User: The target is the carboxymuconolactone decarboxylase-like domain-containing protein from Faecalitalea cylindroides.

Target sequence: MLTKVIYIDIDRKSYPMTFSLACLKHMDSIQMIASKVQKNQSISDSAEVIARMLSAMITSGCYYCNEMHLTNYKNSPAENGKIKPLSEEKILHFIPADEQSLKYVVQKIQLCVNVSNAKSINAVNSVNSKKKKKKR

Starting minibinder: SIIILYAEAALILIYLYQIKMAKEKAEEGDEEAEKIIKKRKKQIKEILKNMKKKNGLSEDDIVKMFKDYFEDIDEEDLEELKEILKELR

All structures and effects on binding here come from prediction, not measurement.

Does L13→R in the binder favour or disfavour binding?

Advisor: It is predicted to disfavour binding. L13, on the binder's first helix, rests against target Q110, and with arginine the model cannot place the binder reliably. A flexible, charged side chain may be a poor replacement for that nonpolar contact. The starting design remains the template.

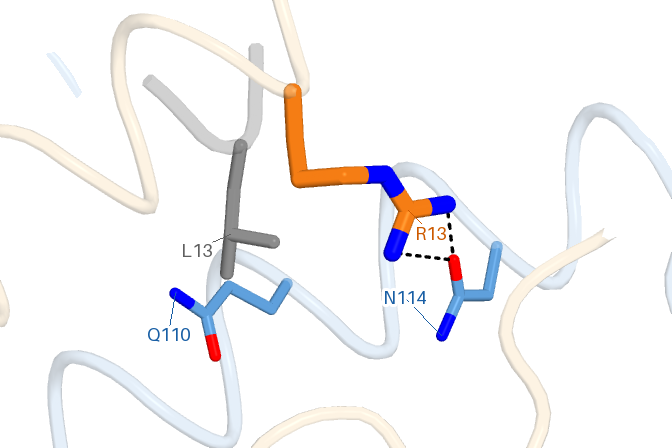
L13→R near target Q110 and N114, with the old side chain in gray, the new one in orange and target residues in blue. Here and below, any dashes link polar atoms that lie close in one sampled model; a bond that most other predictions lack is treated as absent in the text.

User: Would swapping the template for I3→Q + I4→H + A7→Y + Y17→D improve our hit?

Advisor: No, it is a predicted setback, with no dependable binding mode. In the template, I3 nestles among target I43, S46, A47 and L102, while I4 lies against Q41 and S42. A7 fits against S46, V49 and I50, and Y17 covers F19 and V113. Added polarity or crowding at position 7 could be responsible, but the effects cannot be separated.

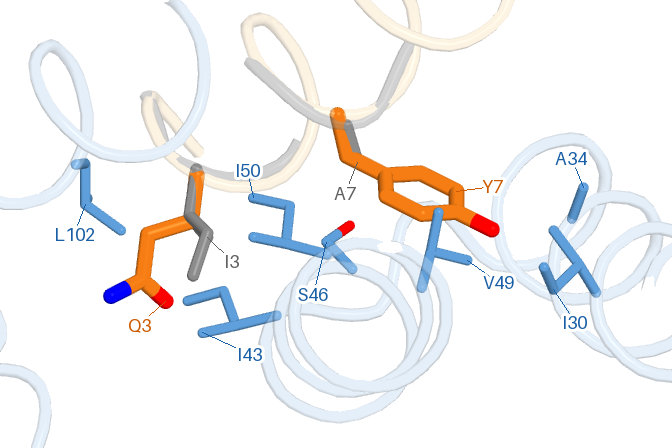
I3→Q and A7→Y, overlaid on the template's pose, near target I43, S46, V49, I50 and L102.

User: Is Y6→H likely to gain or lose affinity?

Advisor: Likely neither; predicted affinity holds. Histidine keeps the tyrosine's contacts with target L102, K103 and V106 but gives up E99, while binder Y69 picks up K103. A smaller ring seems sufficient here. The template is unchanged.

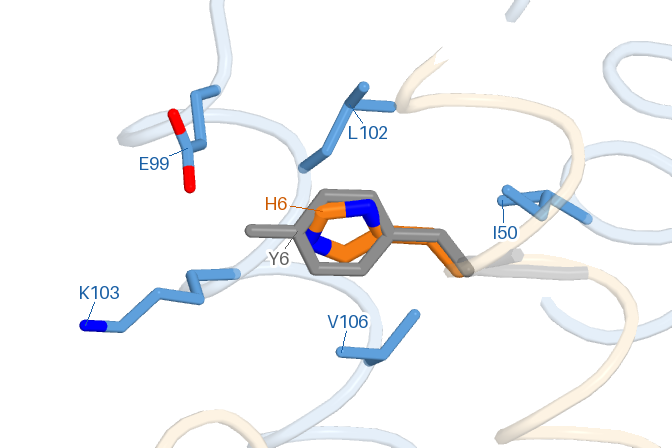
Y6→H beside target E99, L102, K103 and V106.

User: Tighter or looser binding after A10→F + L13→I + Y17→E?

Advisor: Looser, by prediction, and the binder's position becomes uncertain. The template's A10 meets target M53, L13 meets Q110, and Y17 meets F19 and V113. Phenylalanine might crowd M53, and glutamate would put charge on a hydrophobic patch, though neither is tested alone.

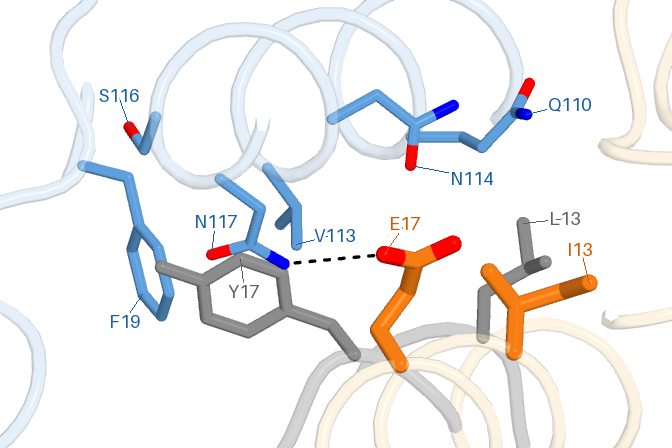
Y17→E and L13→I near target F19, Q110, V113 and N114.

User: Comment on whether Y15→F + Y17→F + R40→K + D68→L favours binding or disfavours it.

Advisor: It does neither in the model, so the template stays. F17 preserves the packing on target F19 and V113 and adds N117, suggesting that the ring matters more than the hydroxyl. The other sites are marginal before and after: binder positions 15 and 40 graze target Q31, and 68 grazes K103.

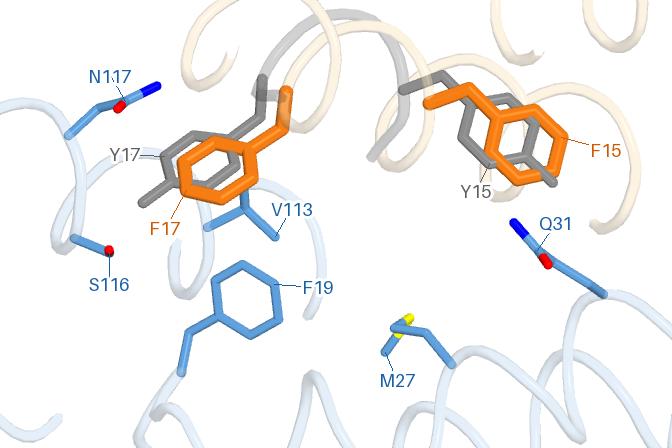
Y17→F and Y15→F with target F19, M27, Q31, V113 and N117.

User: Would A7→L + Y17→F + E46→Q improve on the template?

Advisor: No, the prediction is a setback, without a trustworthy pose. Y17→F was tolerated in the previous design, and binder E46 only brushes target Q38. That makes A7→L the likeliest cause, since leucine may not fit where alanine sits against target S46, V49 and I50.

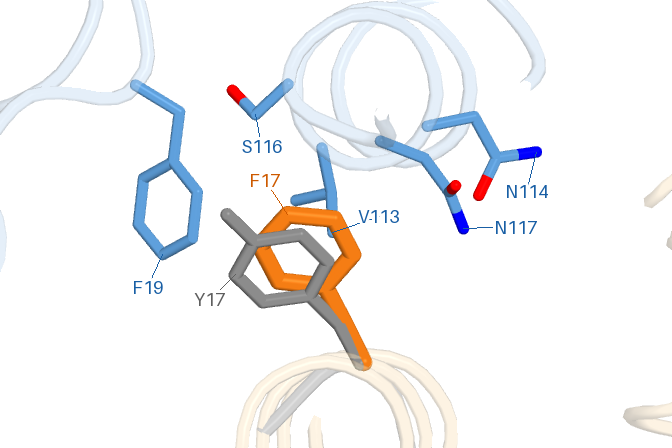
Y17→F, overlaid on the template's pose, near target F19, V113 and N117.

User: Assess whether I3→Y should gain or lose affinity.

Advisor: Neither; computed affinity is about the same. Tyrosine keeps target I43 and L102 and hydrogen-bonds to the backbone of A97, but leaves S46 and A47. Binder Y17 gains target N117, while L11 loses A34 and V49. These changes appear to cancel, and the template keeps I3.

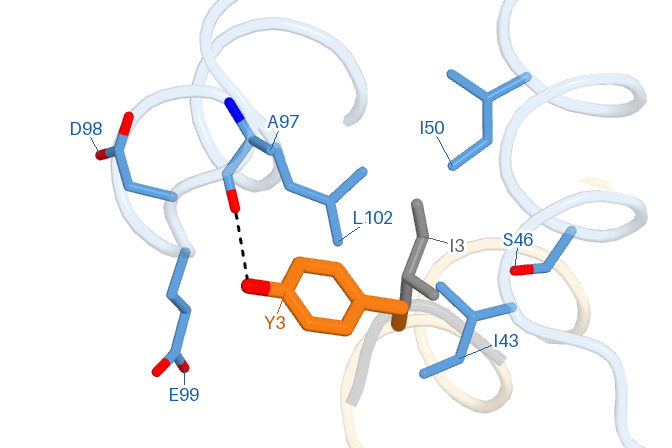
I3→Y among target I43, S46, A97 and L102.

User: Tighter or looser with I3→L + L13→Q + E71→Q?

Advisor: Predicted to be looser, with no clear placement on the target. Leucine changes the shape presented to target I43 and L102, glutamine makes the contact with Q110 polar, and loop residue E71 only skims Q107. Since position 3 tolerates tyrosine and 13 has already fared poorly with arginine, L13→Q is a plausible but unproven cause.

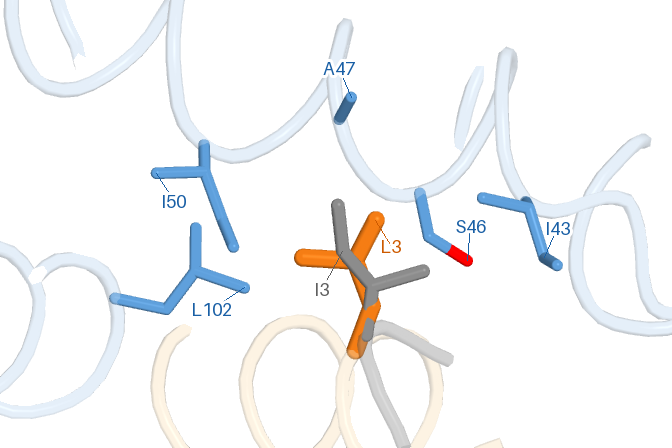
I3→L with target I43, S46, A47 and L102.

User: Does Q43→N favour or disfavour binding?

Advisor: It favours binding in the prediction and becomes the template. On the binder's second helix, both amides make only glancing contact with target Q31 and Q38. Binder Y17 gains target N117, but that also happened with I3→Y without a net benefit, so the contacts don't explain this result.

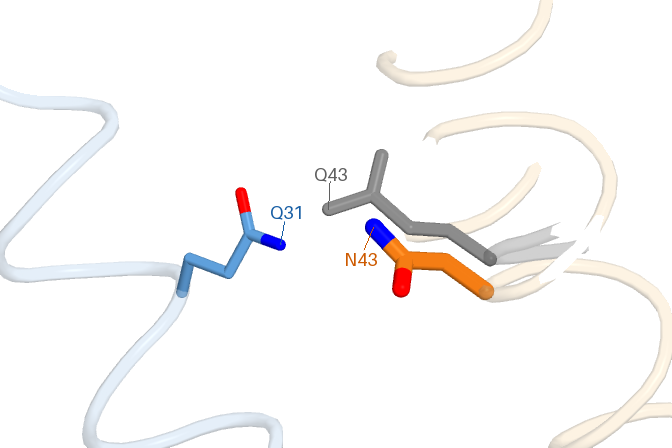
Q43→N near target Q31.

User: Would moving to I14→R improve our hit?

Advisor: No, it is a large predicted setback and is not kept. Binder I14 lies against target M27 and M53, and with arginine no convincing complex emerges. Burying a charge between methionines, with nothing to compensate it, is probably costly.

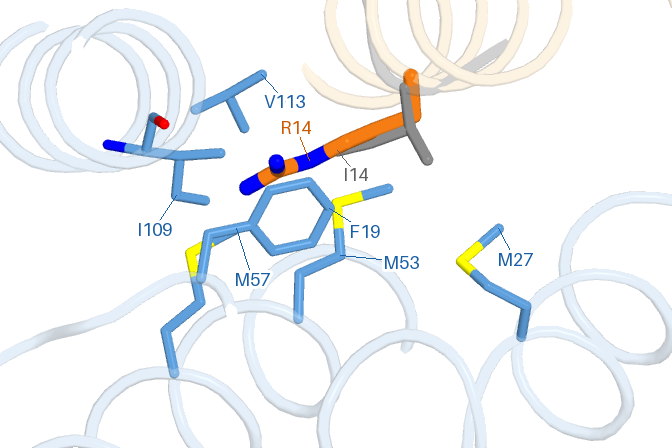
I14→R, overlaid on the template's pose, among target F19, M27, M53 and V113.

User: Is I2→P likely to gain or lose affinity?

Advisor: Likely to gain, the model says, and it joins the template. Proline retains little of isoleucine's contact with target E99. However, binder S1 now reaches target I43, I14 reaches F19, and Y15 hydrogen-bonds to Q31. Proline is well suited to the start of a helix and may help seat this one.

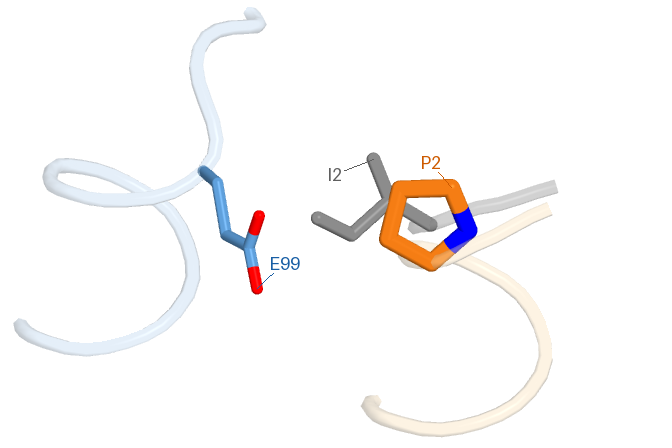
I2→P beside target E99.

User: Tighter or looser after Y6→H + E8→K + A10→L + L13→W?

Advisor: Much tighter, as modelled, and all four enter the template. L10 extends alanine's contact with target M53 to V106 and I109, and W13 spreads from Q110 onto V113 and N114. K8 replaces glutamate's hydrogen bond to target Q41 with bonds to the backbone of V37 and N40, whose carbonyls suit a lysine. H6 loses tyrosine's hydrogen bond to E99 and its contact with K103.

Elsewhere, binder L11 shifts from target V49 and M53 toward V37, and Y15 bonds to Q38. Y6→H alone was neutral earlier, so the other three probably drive the gain, in unknown shares.

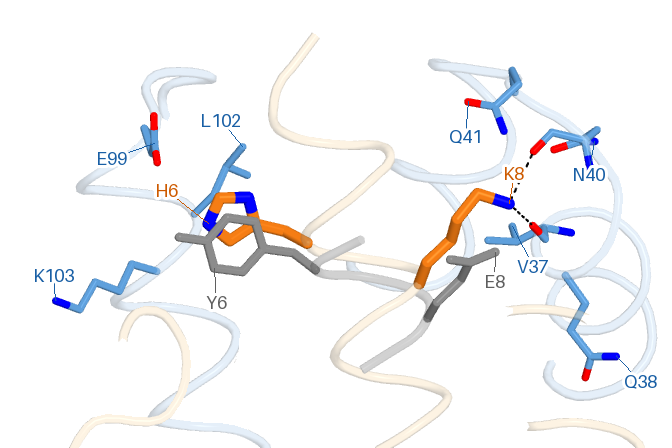
Y6→H and E8→K with target V37, N40, Q41, E99 and L102.

User: How about H6→K + W13→F + N55→H + Y69→F: does it favour or disfavour binding?

Advisor: It strongly disfavours predicted binding and is dropped. K6 forms a salt bridge with target E99 but gives up packing on L102 and V106. F13 falls short of N114, F69 loses a backbone hydrogen bond to Q107, and H55 preserves the bond to Q41. Binder K8 also lets go of the target backbone. The new charge pair apparently cannot offset these losses.

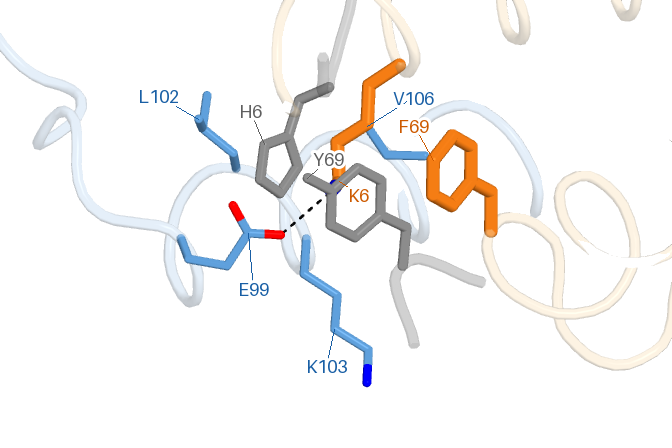
H6→K and Y69→F near target E99, L102, K103 and V106.

User: Would swapping in E46→R be an improvement?

Advisor: No, a computed setback, so E46 stays. Like glutamate, arginine hydrogen-bonds to target Q38 and lies against K39, but it brings a positive charge next to that lysine. Binder K8 also loses its bond to the V37 backbone, and Y15 its packing on Q38. Repulsion or displaced neighbours could account for the result.

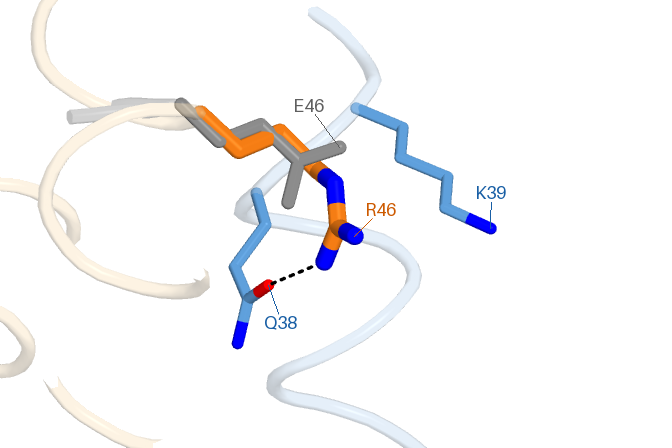
E46→R beside target Q38 and K39.

User: Assess I3→V + I14→F + I73→L for a gain or loss of affinity.

Advisor: A gain is predicted, making this the template. F14 covers target F19, M27 and M53, where isoleucine in the preceding template meets just M53. V3 keeps the same partners as I3, and position 73 still only skims Q110. Binder Y15 adds packing on target Q31, and E71 a backbone hydrogen bond to Q110. A ring filling the methionine-rich patch is an attractive explanation, though it is not isolated.

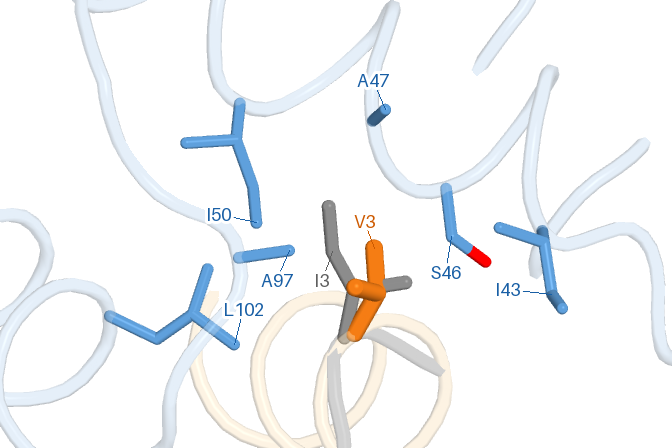
I3→V among target I43, S46, A47 and L102.

User: Tighter or looser after L11→Q?

Advisor: Much looser in the prediction, so L11 stays. Leucine sits against target A34 and V37, whereas glutamine keeps only A34. Binder K8 swaps its backbone bonds to V37 and N40 for one to Q41. This spot seems to need a nonpolar side chain, perhaps also to hold K8 in position.

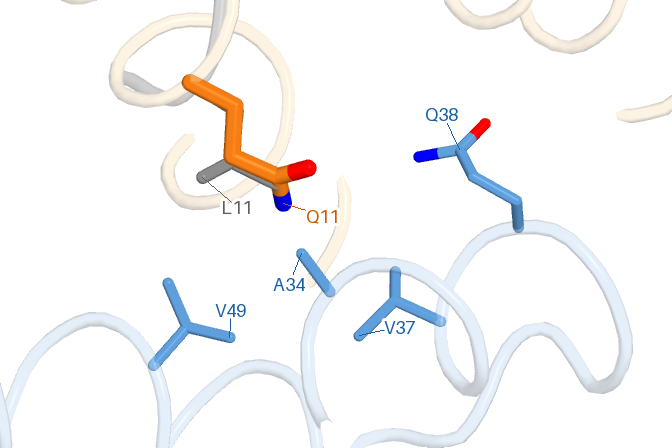
L11→Q with target A34, V37, Q38 and V49.

User: Does L10→V + L11→R + E46→R favour or disfavour binding?

Advisor: It is expected to disfavour binding strongly, and the template stands. V10 retains leucine's partners. R11 hydrogen-bonds to target Q38 and the A34 backbone but leaves V37. Binder R46 and Y15 lose their bonds to Q38, and K8 loses its backbone bonds. E46→R and a polar residue at 11 were each unfavourable alone, so both probably contribute.

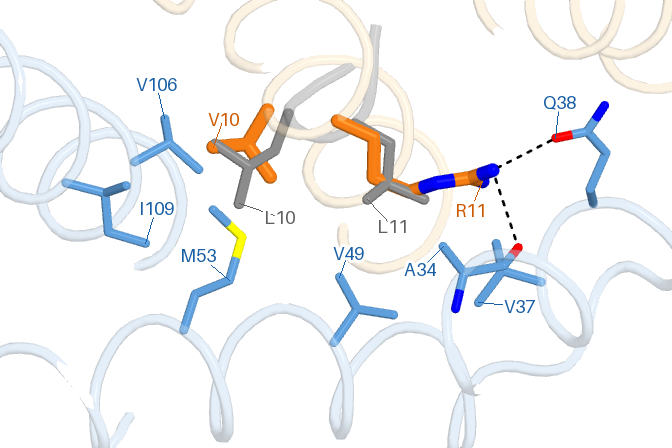
L11→R and L10→V near target A34, V37, Q38, M53 and V106.

User: Would N43→D + I47→Q + D72→Q + L73→A improve our hit?

Advisor: No, the model shows a large setback, and none is kept. Binder N43 and I47 both rest on target Q38; D43 makes a backbone hydrogen bond to it instead, and Q47 keeps the contact. Loop positions 72 and 73 lose their faint touch on Q110. Again K8 releases the target backbone, and Y15 loses packing on Q31. The helices may have shifted, but no single substitution can be blamed.

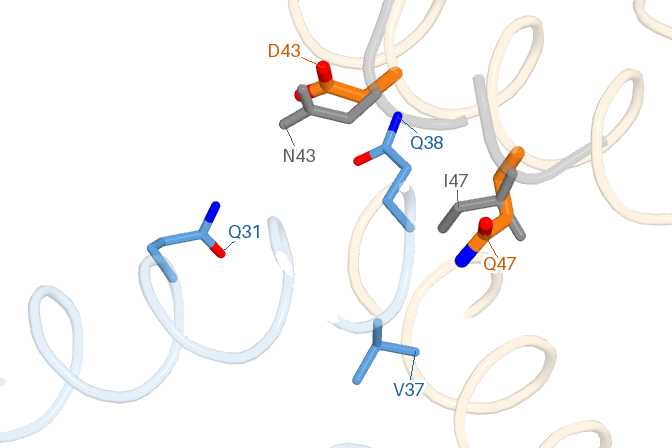
N43→D and I47→Q near target Q31, V37 and Q38.

User: Is Y17→F likely to gain or lose affinity?

Advisor: Likely neither; modelled affinity holds, and the template keeps Y17. Phenylalanine still covers target F19 and V113 and loses only N117, again suggesting that the hydroxyl is dispensable.

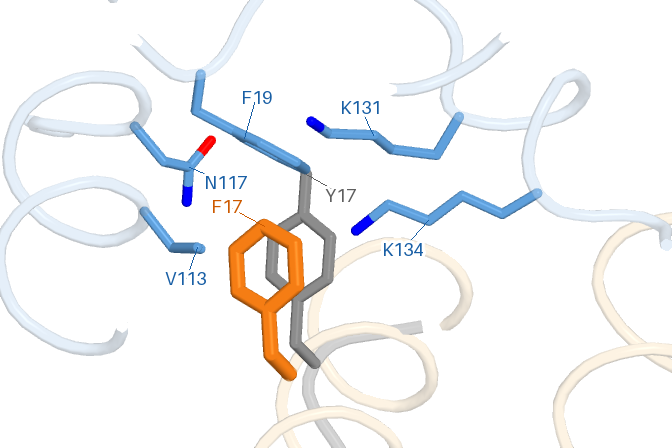
Y17→F with target F19, V113 and N117.

User: Which design is best overall, and what does this target want from a binder?

Advisor: The best is the template carrying I2→P + I3→V + Y6→H + E8→K + A10→L + L13→W + I14→F + Q43→N + I73→L. It is predicted to bind far better than the start, with a confidently modelled interface.

Final sequence: SPVILHAKALLIWFYLYQIKMAKEKAEEGDEEAEKIIKKRKKNIKEILKNMKKKNGLSEDDIVKMFKDYFEDLDEEDLEELKEILKELR

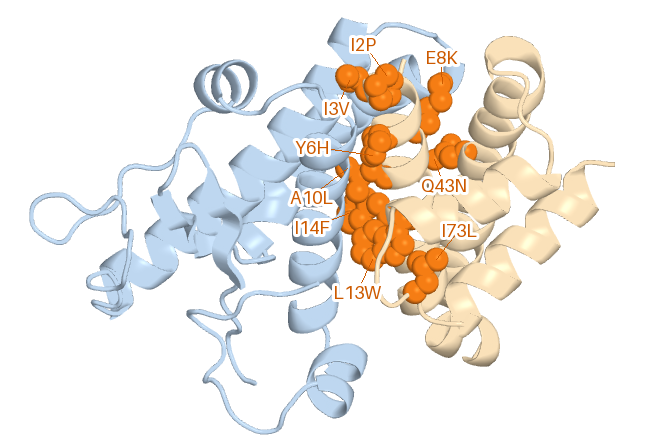
The final complex, with the target in pale blue, the binder in pale orange and side chains that differ from the start as orange spheres.

The predictions favour a largely hydrophobic face on the binder's first helix, begun by proline at 2. Position 3 takes a nonpolar residue against target I43 and L102, 6 a ring against L102 and V106, and 7 a small residue against S46 and I50. Leucine suits 10, against M53, V106 and I109, and 11, against A34 and V37. Aromatics follow: binder W13 over target Q110, V113 and N114, F14 on F19, M27 and M53, and tyrosine or phenylalanine at 17 on F19 and V113.

Around the rim, the predictions favour binder K8 bonding to the backbone of target V37 and N40, with Y15 and E46 bonding to Q38. Asparagine is preferred to glutamine at binder position 43, and binder residues 68 to 71 lie along target K103, V106, Q107 and Q110.

They argue against arginine at binder positions 13, 14 and 46, polar residues at 11 and, less certainly, bulk at 7 or acids at 17. Losing K8's backbone bonds repeatedly accompanies weaker predicted binding, and a new salt bridge or hydrogen bond does not rescue these designs when packing is lost.